# Reading an antibody's interface with a DUF7673 protein

The target is a DUF7673 domain-containing protein from Pseudomonadota bacteria. Its site is a loop and the neighboring helices, where hydrophobic patches sit beside charged side chains. The binder is an antibody Fv, made of VH and VL.

Target sequence: MIPGTSATTPPQRRPVILHVSFDEAGAAIGRLLAIAMPPTRAAETGASWKVADFLLAWWNGDECGHFPIIHLCNVDAVIAEDMLTIMAYLAQESTTYADAWGYRDAMGDLWVRYRGDPAEAV

Starting design: VH: QVQLVQSGAEVKKPGASVKVSCKASGYTYTEVLAHWVRQAPGQGLEWMGYIYLSIGVTNYHQNFKDRVTMTRDTSISTAYMELSRLRSDDTAVYYCARQGPGRDTGDAFDPWGQGTTVTVSS VL: DIVMSQSPSSLSASVGDRVTITCKSSQSLYNDKQKKNALAWYQQKPGKSPKLLIYWASSRESGVPDRFSGSGSGTDFTLTISSLQPEDFATYYCQQSWDLFTFGQGTKLEIK

The predicted pose of the binder on its target:
């Protein structure tokens, strides 16, 4: 009986999750909220909408919609870095809501702004 | 219904500062922008800037950027506007107003405070 | 800065008259995404704060009488009072919200 051939071991998994502090995640959320909620509707940009989609998908994806990952390619690098910062934090500490940073009211406002029920939306 | 109640009239000398408060009372929903608008005697309305109450982000009209500071204290539902280095042409009624996402009134201001008269004289 | 020009600066009218006030902006206020114009109208009575009448150029705020109507698009806008009442004597302001906020200089409506 020939001894079995060596099994292929998969490449060692590189740790890809950066350590992100609570304060770093909170700052990233705050910067994204400011981009998504300019004072006028005319000042909303494509980035404003993509950031809103990102934050709302985290907050309640079943009711608030989804974020297509390809949109990371369609925002400025600093915006994408803030999105990744938030995702890295969530990968470490999986059950955290924006409420933990005191952003519950801001997330509600974001929802009304981008998903709210104007007469035309029904 | 939200009502905005402003602090009382002020008489100041040139070079001084004034701080006007605007307290919301009644039922309040989610995030609101607090705007400040002034009106010199016999003149029109002049927008000064806003503060986003839920996240503290400010934006000031260029004419006031060097002299105005807008703050809030969410624990008492109050917004503040401070104008420094007062001149005689800063004599005006100062209004606070809110812009909310809770109904589709576009970017319009509703409600308004009763106004605060600031008189700057030597 | 977007300049908002109202005309007339003042006018006199009688109860029952039809009144029109115009507002012109230095650039278009039409928002393609909202399919709306970023324009509002306010009424201010002497000694009182402004009151919202019209938003999105033509949408009447709750509690505003049917005799008030807004129209126009792009750069040219009109506030119409179809049958003037005694309580309508006031100053009227338009406001743009395309690039931050600018008010028109006002139109004073006086009793004849």
């Amino acid at each position: 009986m020939i001894p079995g051939t060596s099994a292929t071991t998969p490449p060692q998994r590189r740790p890809v999750i950066l350590h992100v502090s609570f304060d770093e995640a909170g700052a990233a959320i705050g910067r994204l909220l400011a981009i998504a909620m300019p004072p006028t509707r005319a000042a909303e940009t494509g980035a404003s909408w993509k950031v809103a989609d990102f934050l709302l998908a985290w907050w309640n994806g079943d009711e608030c919609g989804h974020f297509p990952i390809i949109h990371l390619c369609n925002v400025d690098a600093v915006i994408a870095e803030d999105m990744l910062t938030i995702m890295a934090y969530l990968a470490q500490e999986s059950t955290t809501y924006a409420d933990a940073w005191g952003y519950r009211d801001a997330m509600g406002d974001l929802w009304v702004r981008y998903r709210g029920d104007p007469a035309e939306a029904v | 219904q939200v009502q905005l109640v402003q602090s009382g009239a002020e008489v100041k000398k040139p070079g001084a500062s004034v701080k006007v408060s605007c307290k919301a009372s009644g039922y309040t929903y989610t995030e609101v922008l607090a705007h400040w608008v002034r009106q010199a005697p016999g003149q029109g309305l002049e927008w000064m800037g806003y503060i986003y109450l839920s996240i503290g982000v400010t934006n000031y009209h260029q004419n006031f950027k060097d002299r105005v500071t807008m703050t809030r204290d969410t624990s008492i539902s109050t917004a503040y506007m401070e104008l420094s280095r007062l001149r005689s042409d800063d004599t005006a009624v100062y209004y606070c107003a809110r812009q909310g996402p809770g109904r589709d009134t576009g970017d319009a201001f509703d409600p308004w405070g009763q106004g605060t008269t600031v008189t700057v004289s030597s | 800065d977007i300049v908002m020009s109202q005309s007339p600066s003042s006018l006199s009218a009688s109860v029952g008259d039809r009144v029109t006030i115009t507002c012109k902006s230095s650039q278009s206020l039409y928002n393609d995404k909202q399919k709306k114009n970023a324009l509002a109208w306010y009424q201010q009575k002497p000694g009182k704060s402004p009151k919202l009448l019209i938003y999105w150029a033509s949408s009447r705020e709750s509690g505003v009488p049917d005799r008030f109507s807004g129209s126009g698009s792009g750069t040219d806008f009109t506030l119409t009072i179809s049958s003037l009442q005694p309580e309508d004597f006031a100053t009227y302001y338009c406001q743009q919200s395309w690039d931050l906020f600018t008010f028109g200089q006002g139109t004073k409506l006086e009793i004849k």

Every structure and binding outcome here is computed, not measured. Each round makes one or two swaps in the current lead, the best design so far. Residues are numbered sequentially along each chain, without an antibody numbering scheme.

## Around the target loop from M37 to A42

Round 1 combines VH V57F in CDR-H2 with VL F101M in CDR-L3. The valine only grazes target A34, while the phenylalanine rests against target P39 and T40. The modelled interaction gets much weaker. No reliable bound structure emerges, and this pair alone cannot show which swap is responsible.

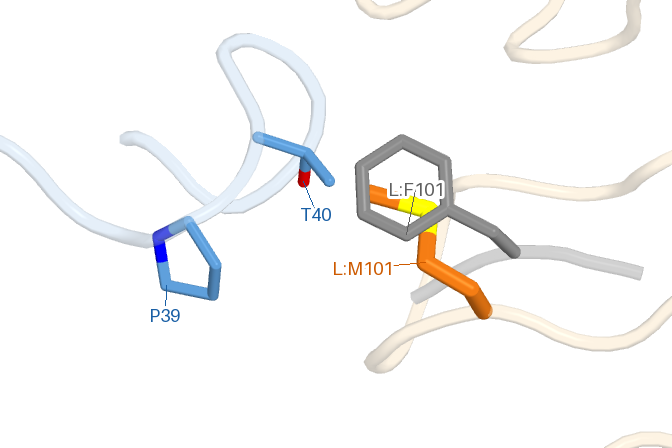
VL F101M beside target P39 and T40, with the old side chain in gray, the new one in orange and target residues in blue. Each close-up shows one of several predicted models, with close polar atoms joined by dashes; only those that persist from model to model count as bonds in the text.

Round 2 makes VL L100N, replacing a CDR-L3 leucine at the fringe of target P39 and T40. The swap is predicted to be strongly deleterious, and the antibody's placement becomes uncertain. Since the leucine makes so little contact, its hydrophobic side chain may matter more for supporting CDR-L3.

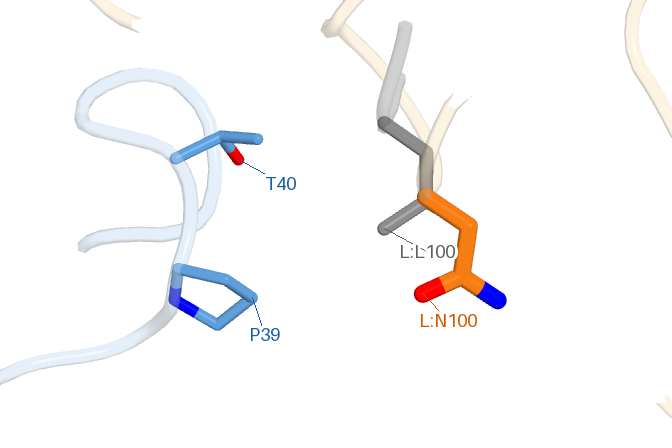
VL L100N with target P39 and T40.

Round 3 pairs VH Y52I with VL S97K. The CDR-H2 tyrosine lies against target M37 and hydrogen bonds to its backbone and to target R113; the CDR-L3 serine brushes target T40 and A42. Predicted binding falls sharply, leaving no dependable contacts to inspect. A long, positive lysine might fit poorly near target R41, but either swap could be the cause.

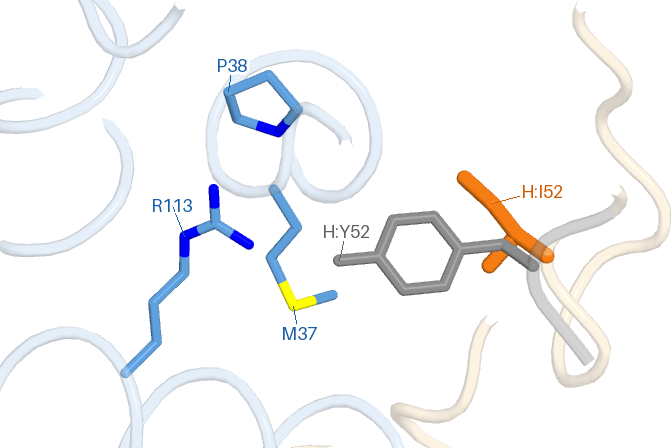
VH Y52I laid onto the earlier design's pose, with target M37, P38 and R113.

Round 4 tries VH Y50W, at a CDR-H2 tyrosine that sits against target P39. The modelled interaction becomes far weaker, and the complex cannot be placed with confidence. Aromatic rings generally pair well with proline, so the trouble may be tryptophan's extra bulk.

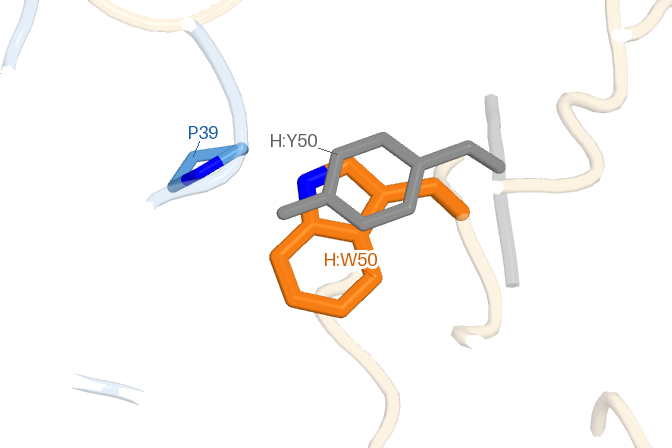
VH Y50W next to target P39.

Round 5 brings together VL N31S and VL F101P. The CDR-L1 asparagine lightly touches target R41 and A42, and the phenylalanine covers target P39 and T40. The pair is predicted to be highly deleterious, with no trustworthy binding geometry. Proline removes the aromatic surface and constrains the backbone, a plausible cost, though the serine may contribute too.

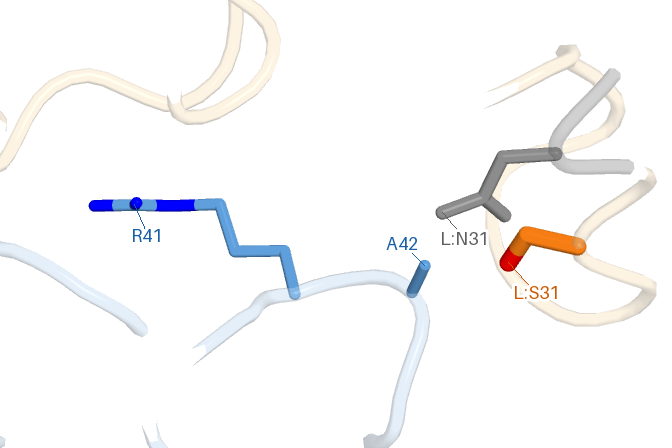
VL N31S near target R41 and A42.

Round 6 changes CDR-H2 with VH Y52R and VH S54D. The tyrosine bridges target M37 and R113, and the serine contacts target A106. The modelled interaction is again much weaker, and the new contacts are uncertain. Charge repulsion is one possibility, as the arginine would lie near target R113 and the aspartate near target D109.

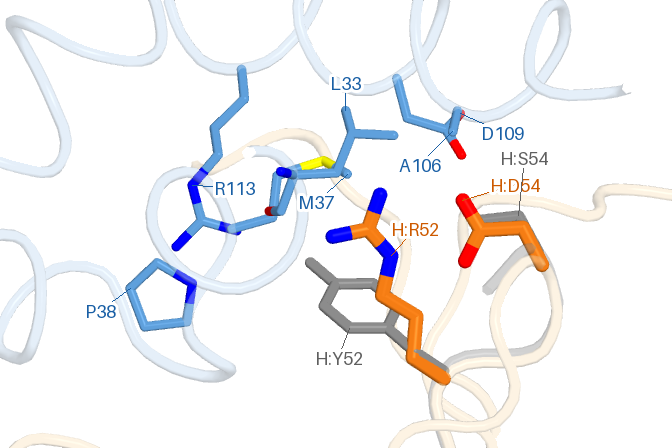
VH Y52R and S54D laid onto the earlier design's pose, with target M37, A106, D109 and R113.

Round 7 makes VH Y52N alone, replacing the same tyrosine that hydrogen bonds to target M37 and R113. The modelled interaction gets stronger, and this variant becomes the current lead. The asparagine only just reaches M37, so the contacts do not explain the gain. Perhaps a compact, uncharged polar residue lets its neighbors settle more comfortably.

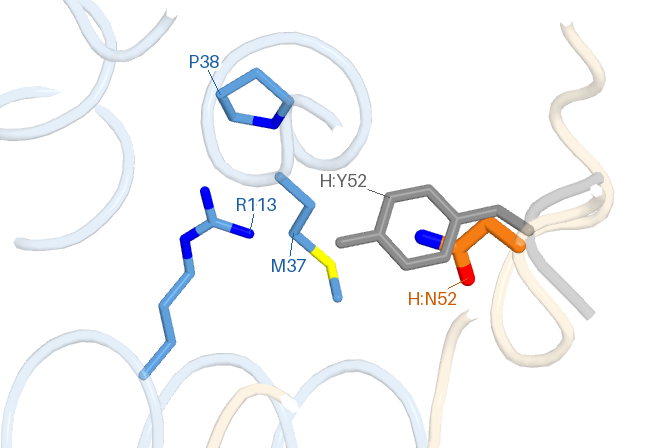
VH Y52N with target M37, P38 and R113.

## The charged patch at target R41, E44 and R113

Round 8 introduces VL Q34E in CDR-L1, where the glutamine leans on target R41. The swap is predicted to be beneficial and joins VH Y52N in the current lead. Oddly, the glutamate ends up near target E44, another negative charge. Longer-range attraction to R41 might compensate, but the direct contacts do not account for the improvement.

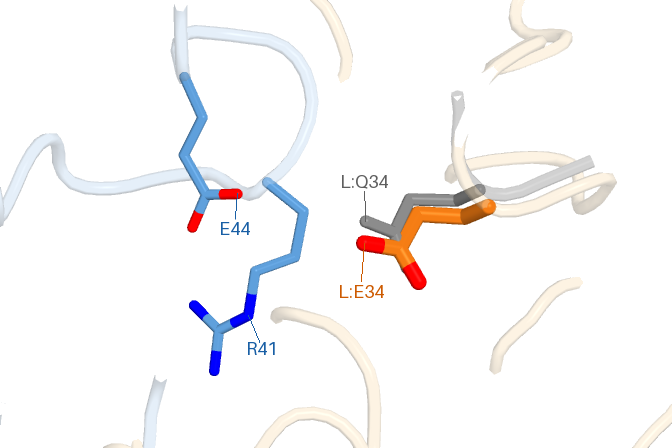
VL Q34E with target R41 and E44.

Round 9 tests VH R103P in CDR-H3. The arginine forms a salt bridge with target E44, lies along target W49 and R113, and hydrogen bonds to the R113 backbone, despite the nearby positive charges of target R41 and R113. The modelled interaction gets weaker.

The proline holds no steady contact, and target R41 loses its hydrogen bonds from the VH P101 and G102 backbone and its salt bridge with VH D107. New contacts appear, including a salt bridge from VL E34 to target R41, but they apparently cannot replace the arginine's reach and the loop shape it allows.

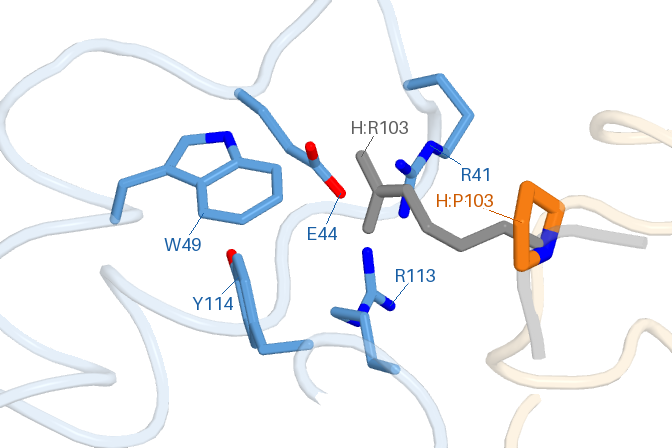
VH R103P among target R41, E44, W49 and R113.

## The helix at target D109 and the neighboring loop

Round 10 combines VH T30I in CDR-H1 with VH S54Y. The threonine skims target D109; in the current lead, the serine hydrogen bonds to D109 and nestles against target D105 and A106. Together the swaps are predicted to be strongly deleterious.

The isoleucine now presses on D109, and the tyrosine meets target Y103 and A106 without the serine's hydrogen bond. VH I55 trades target L33 for G30, and VH P101 leaves target V112. Added bulk and a lost polar partner for D109 are likely costs, though neither swap is isolated.

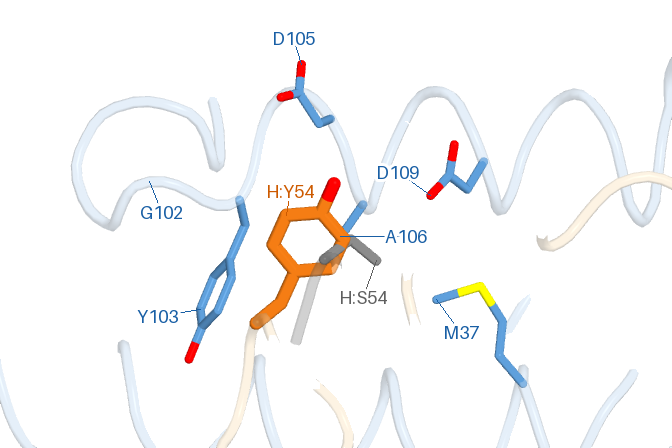
VH S54Y with target Y103, D105, A106 and D109.

Round 11 makes VL F101M on its own, at the ring that spans target P39 and T40. The modelled interaction weakens greatly. Methionine keeps the contact with T40 but loses P39, suggesting that a flexible chain cannot stand in for a flat ring against this proline. That may also help explain round 1.

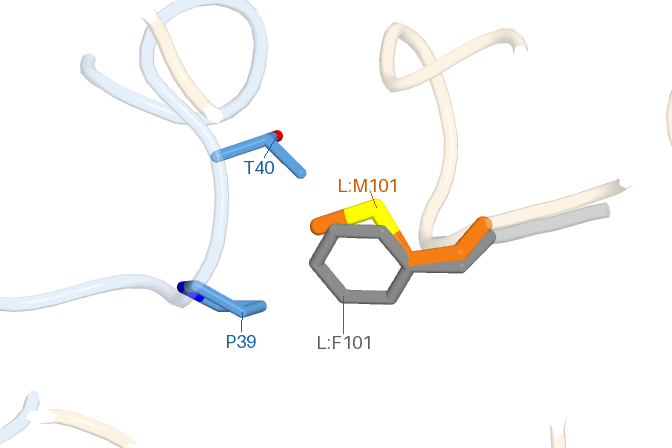
VL F101M beside target P39 and T40.

Round 12 tries VH Y50R, at another ring that contacts target P39. Predicted binding drops steeply, and no convincing bound arrangement is found. With tryptophan also faring badly, this position seems to need something close to tyrosine in both size and chemistry.

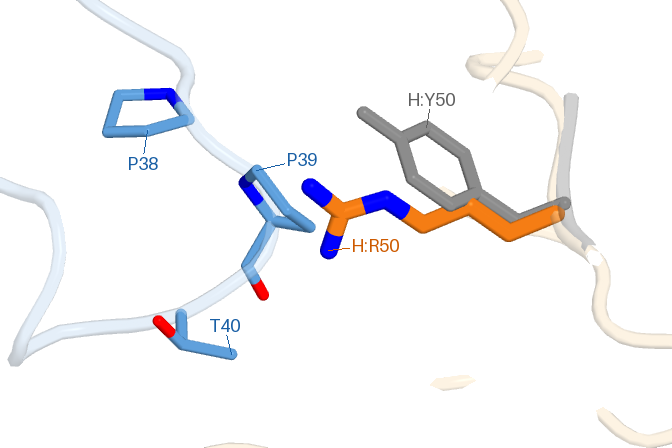
VH Y50R laid onto the earlier design's pose, with target P38, P39 and T40.

Round 13 pairs VH L33F with VH G102Y. The CDR-H1 leucine touches target P39, and the CDR-H3 glycine hydrogen bonds through its backbone to target R41. The result is a much weaker modelled interaction.

The phenylalanine reaches target P38 and P39, the tyrosine lies against R41, and the antibody shifts. VL E34 gains a salt bridge to R41, but that residue's backbone bonds from VH positions 101 and 102 disappear, as does the bond from VH S54 to target D109. One or both rings probably push the loops out of alignment.

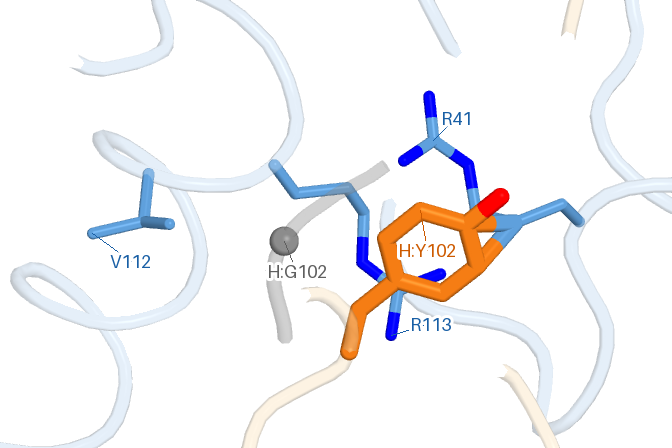
VH G102Y with target R41, V112 and R113.

Round 14 combines VH V32G in CDR-H1 with VL W98Y in CDR-L3. The valine has only marginal contact with target D109, and the tryptophan rests on target A42. The pair is predicted to be beneficial, and both swaps enter the current lead.

The glycine's backbone hydrogen bonds to D109, while the tyrosine keeps A42 and adds a hydrogen bond from its own backbone to target T40. VH T30 also gains target V112, though VH I55 loses target Y103. Smaller side chains may let the backbones approach more closely, but the credit cannot be divided.

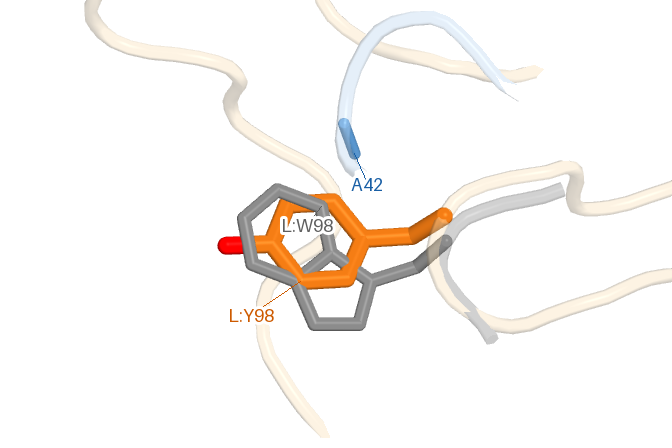
VL W98Y next to target A42.

Round 15 makes VL N31D, at the asparagine on the edge of target R41 and A42. The modelled interaction gets far weaker. The aspartate merely grazes R41, forming no salt bridge, and VL W56 loses its contact with R41, while VH I55 regains target Y103. An extra negative charge near VL E34 may disturb CDR-L1, or the amide itself may matter, which would also fit round 5.

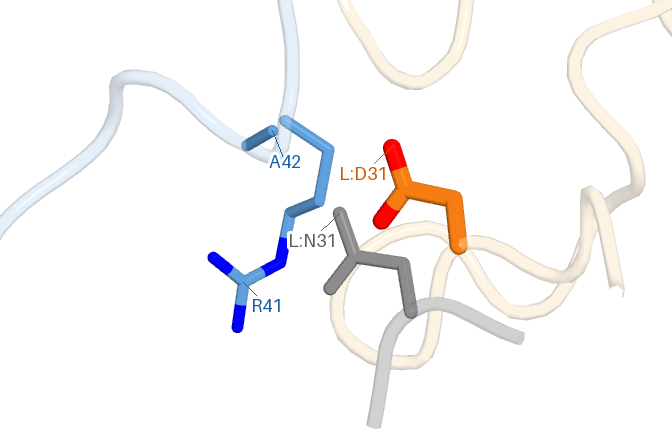
VL N31D near target R41 and A42.

## The interface as a whole

The best design is the one from round 14, carrying VH V32G and Y52N with VL Q34E and W98Y. Its modelled interaction is far stronger than the starting design's, and its interface is predicted with confidence.

Final design: VH: QVQLVQSGAEVKKPGASVKVSCKASGYTYTEGLAHWVRQAPGQGLEWMGYINLSIGVTNYHQNFKDRVTMTRDTSISTAYMELSRLRSDDTAVYYCARQGPGRDTGDAFDPWGQGTTVTVSS VL: DIVMSQSPSSLSASVGDRVTITCKSSQSLYNDKEKKNALAWYQQKPGKSPKLLIYWASSRESGVPDRFSGSGSGTDFTLTISSLQPEDFATYYCQQSYDLFTFGQGTKLEIK

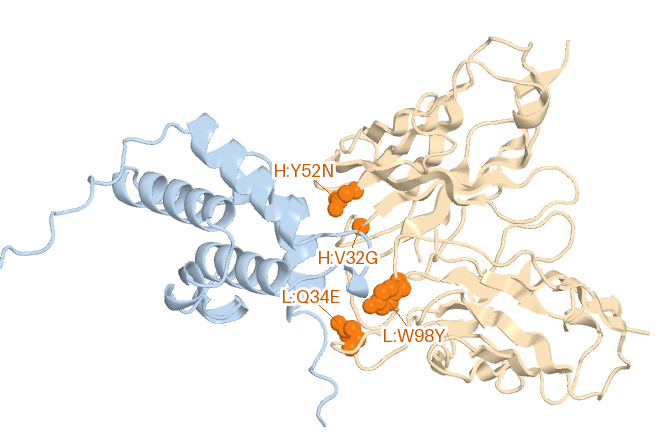
The final complex, with the target in pale blue, the binder in pale orange and side chains that differ from the start as orange spheres.

The predictions favor a snug, largely hydrophobic surround for target P39: leucine at VH 33, tyrosine at VH 50 and phenylalanine at VL 101, with VL L100 kept alongside. At the charged patch, they favor an intact CDR-H3, with VH R103 reaching target E44 and W49, and VH D107 and the backbone of VH P101 and G102 holding target R41. On VL, glutamate at 34 and a neutral asparagine at 31 fare best.

Target D109 appears to prefer small partners that offer hydrogen bonds, namely VH S54 and VH G32, the latter tested only alongside VL Y98. A compact asparagine suits VH 52. The predictions argue against adding bulk around the target loop or helix, giving up the rings at target P39, or assuming that an opposite charge placed nearby will form a salt bridge.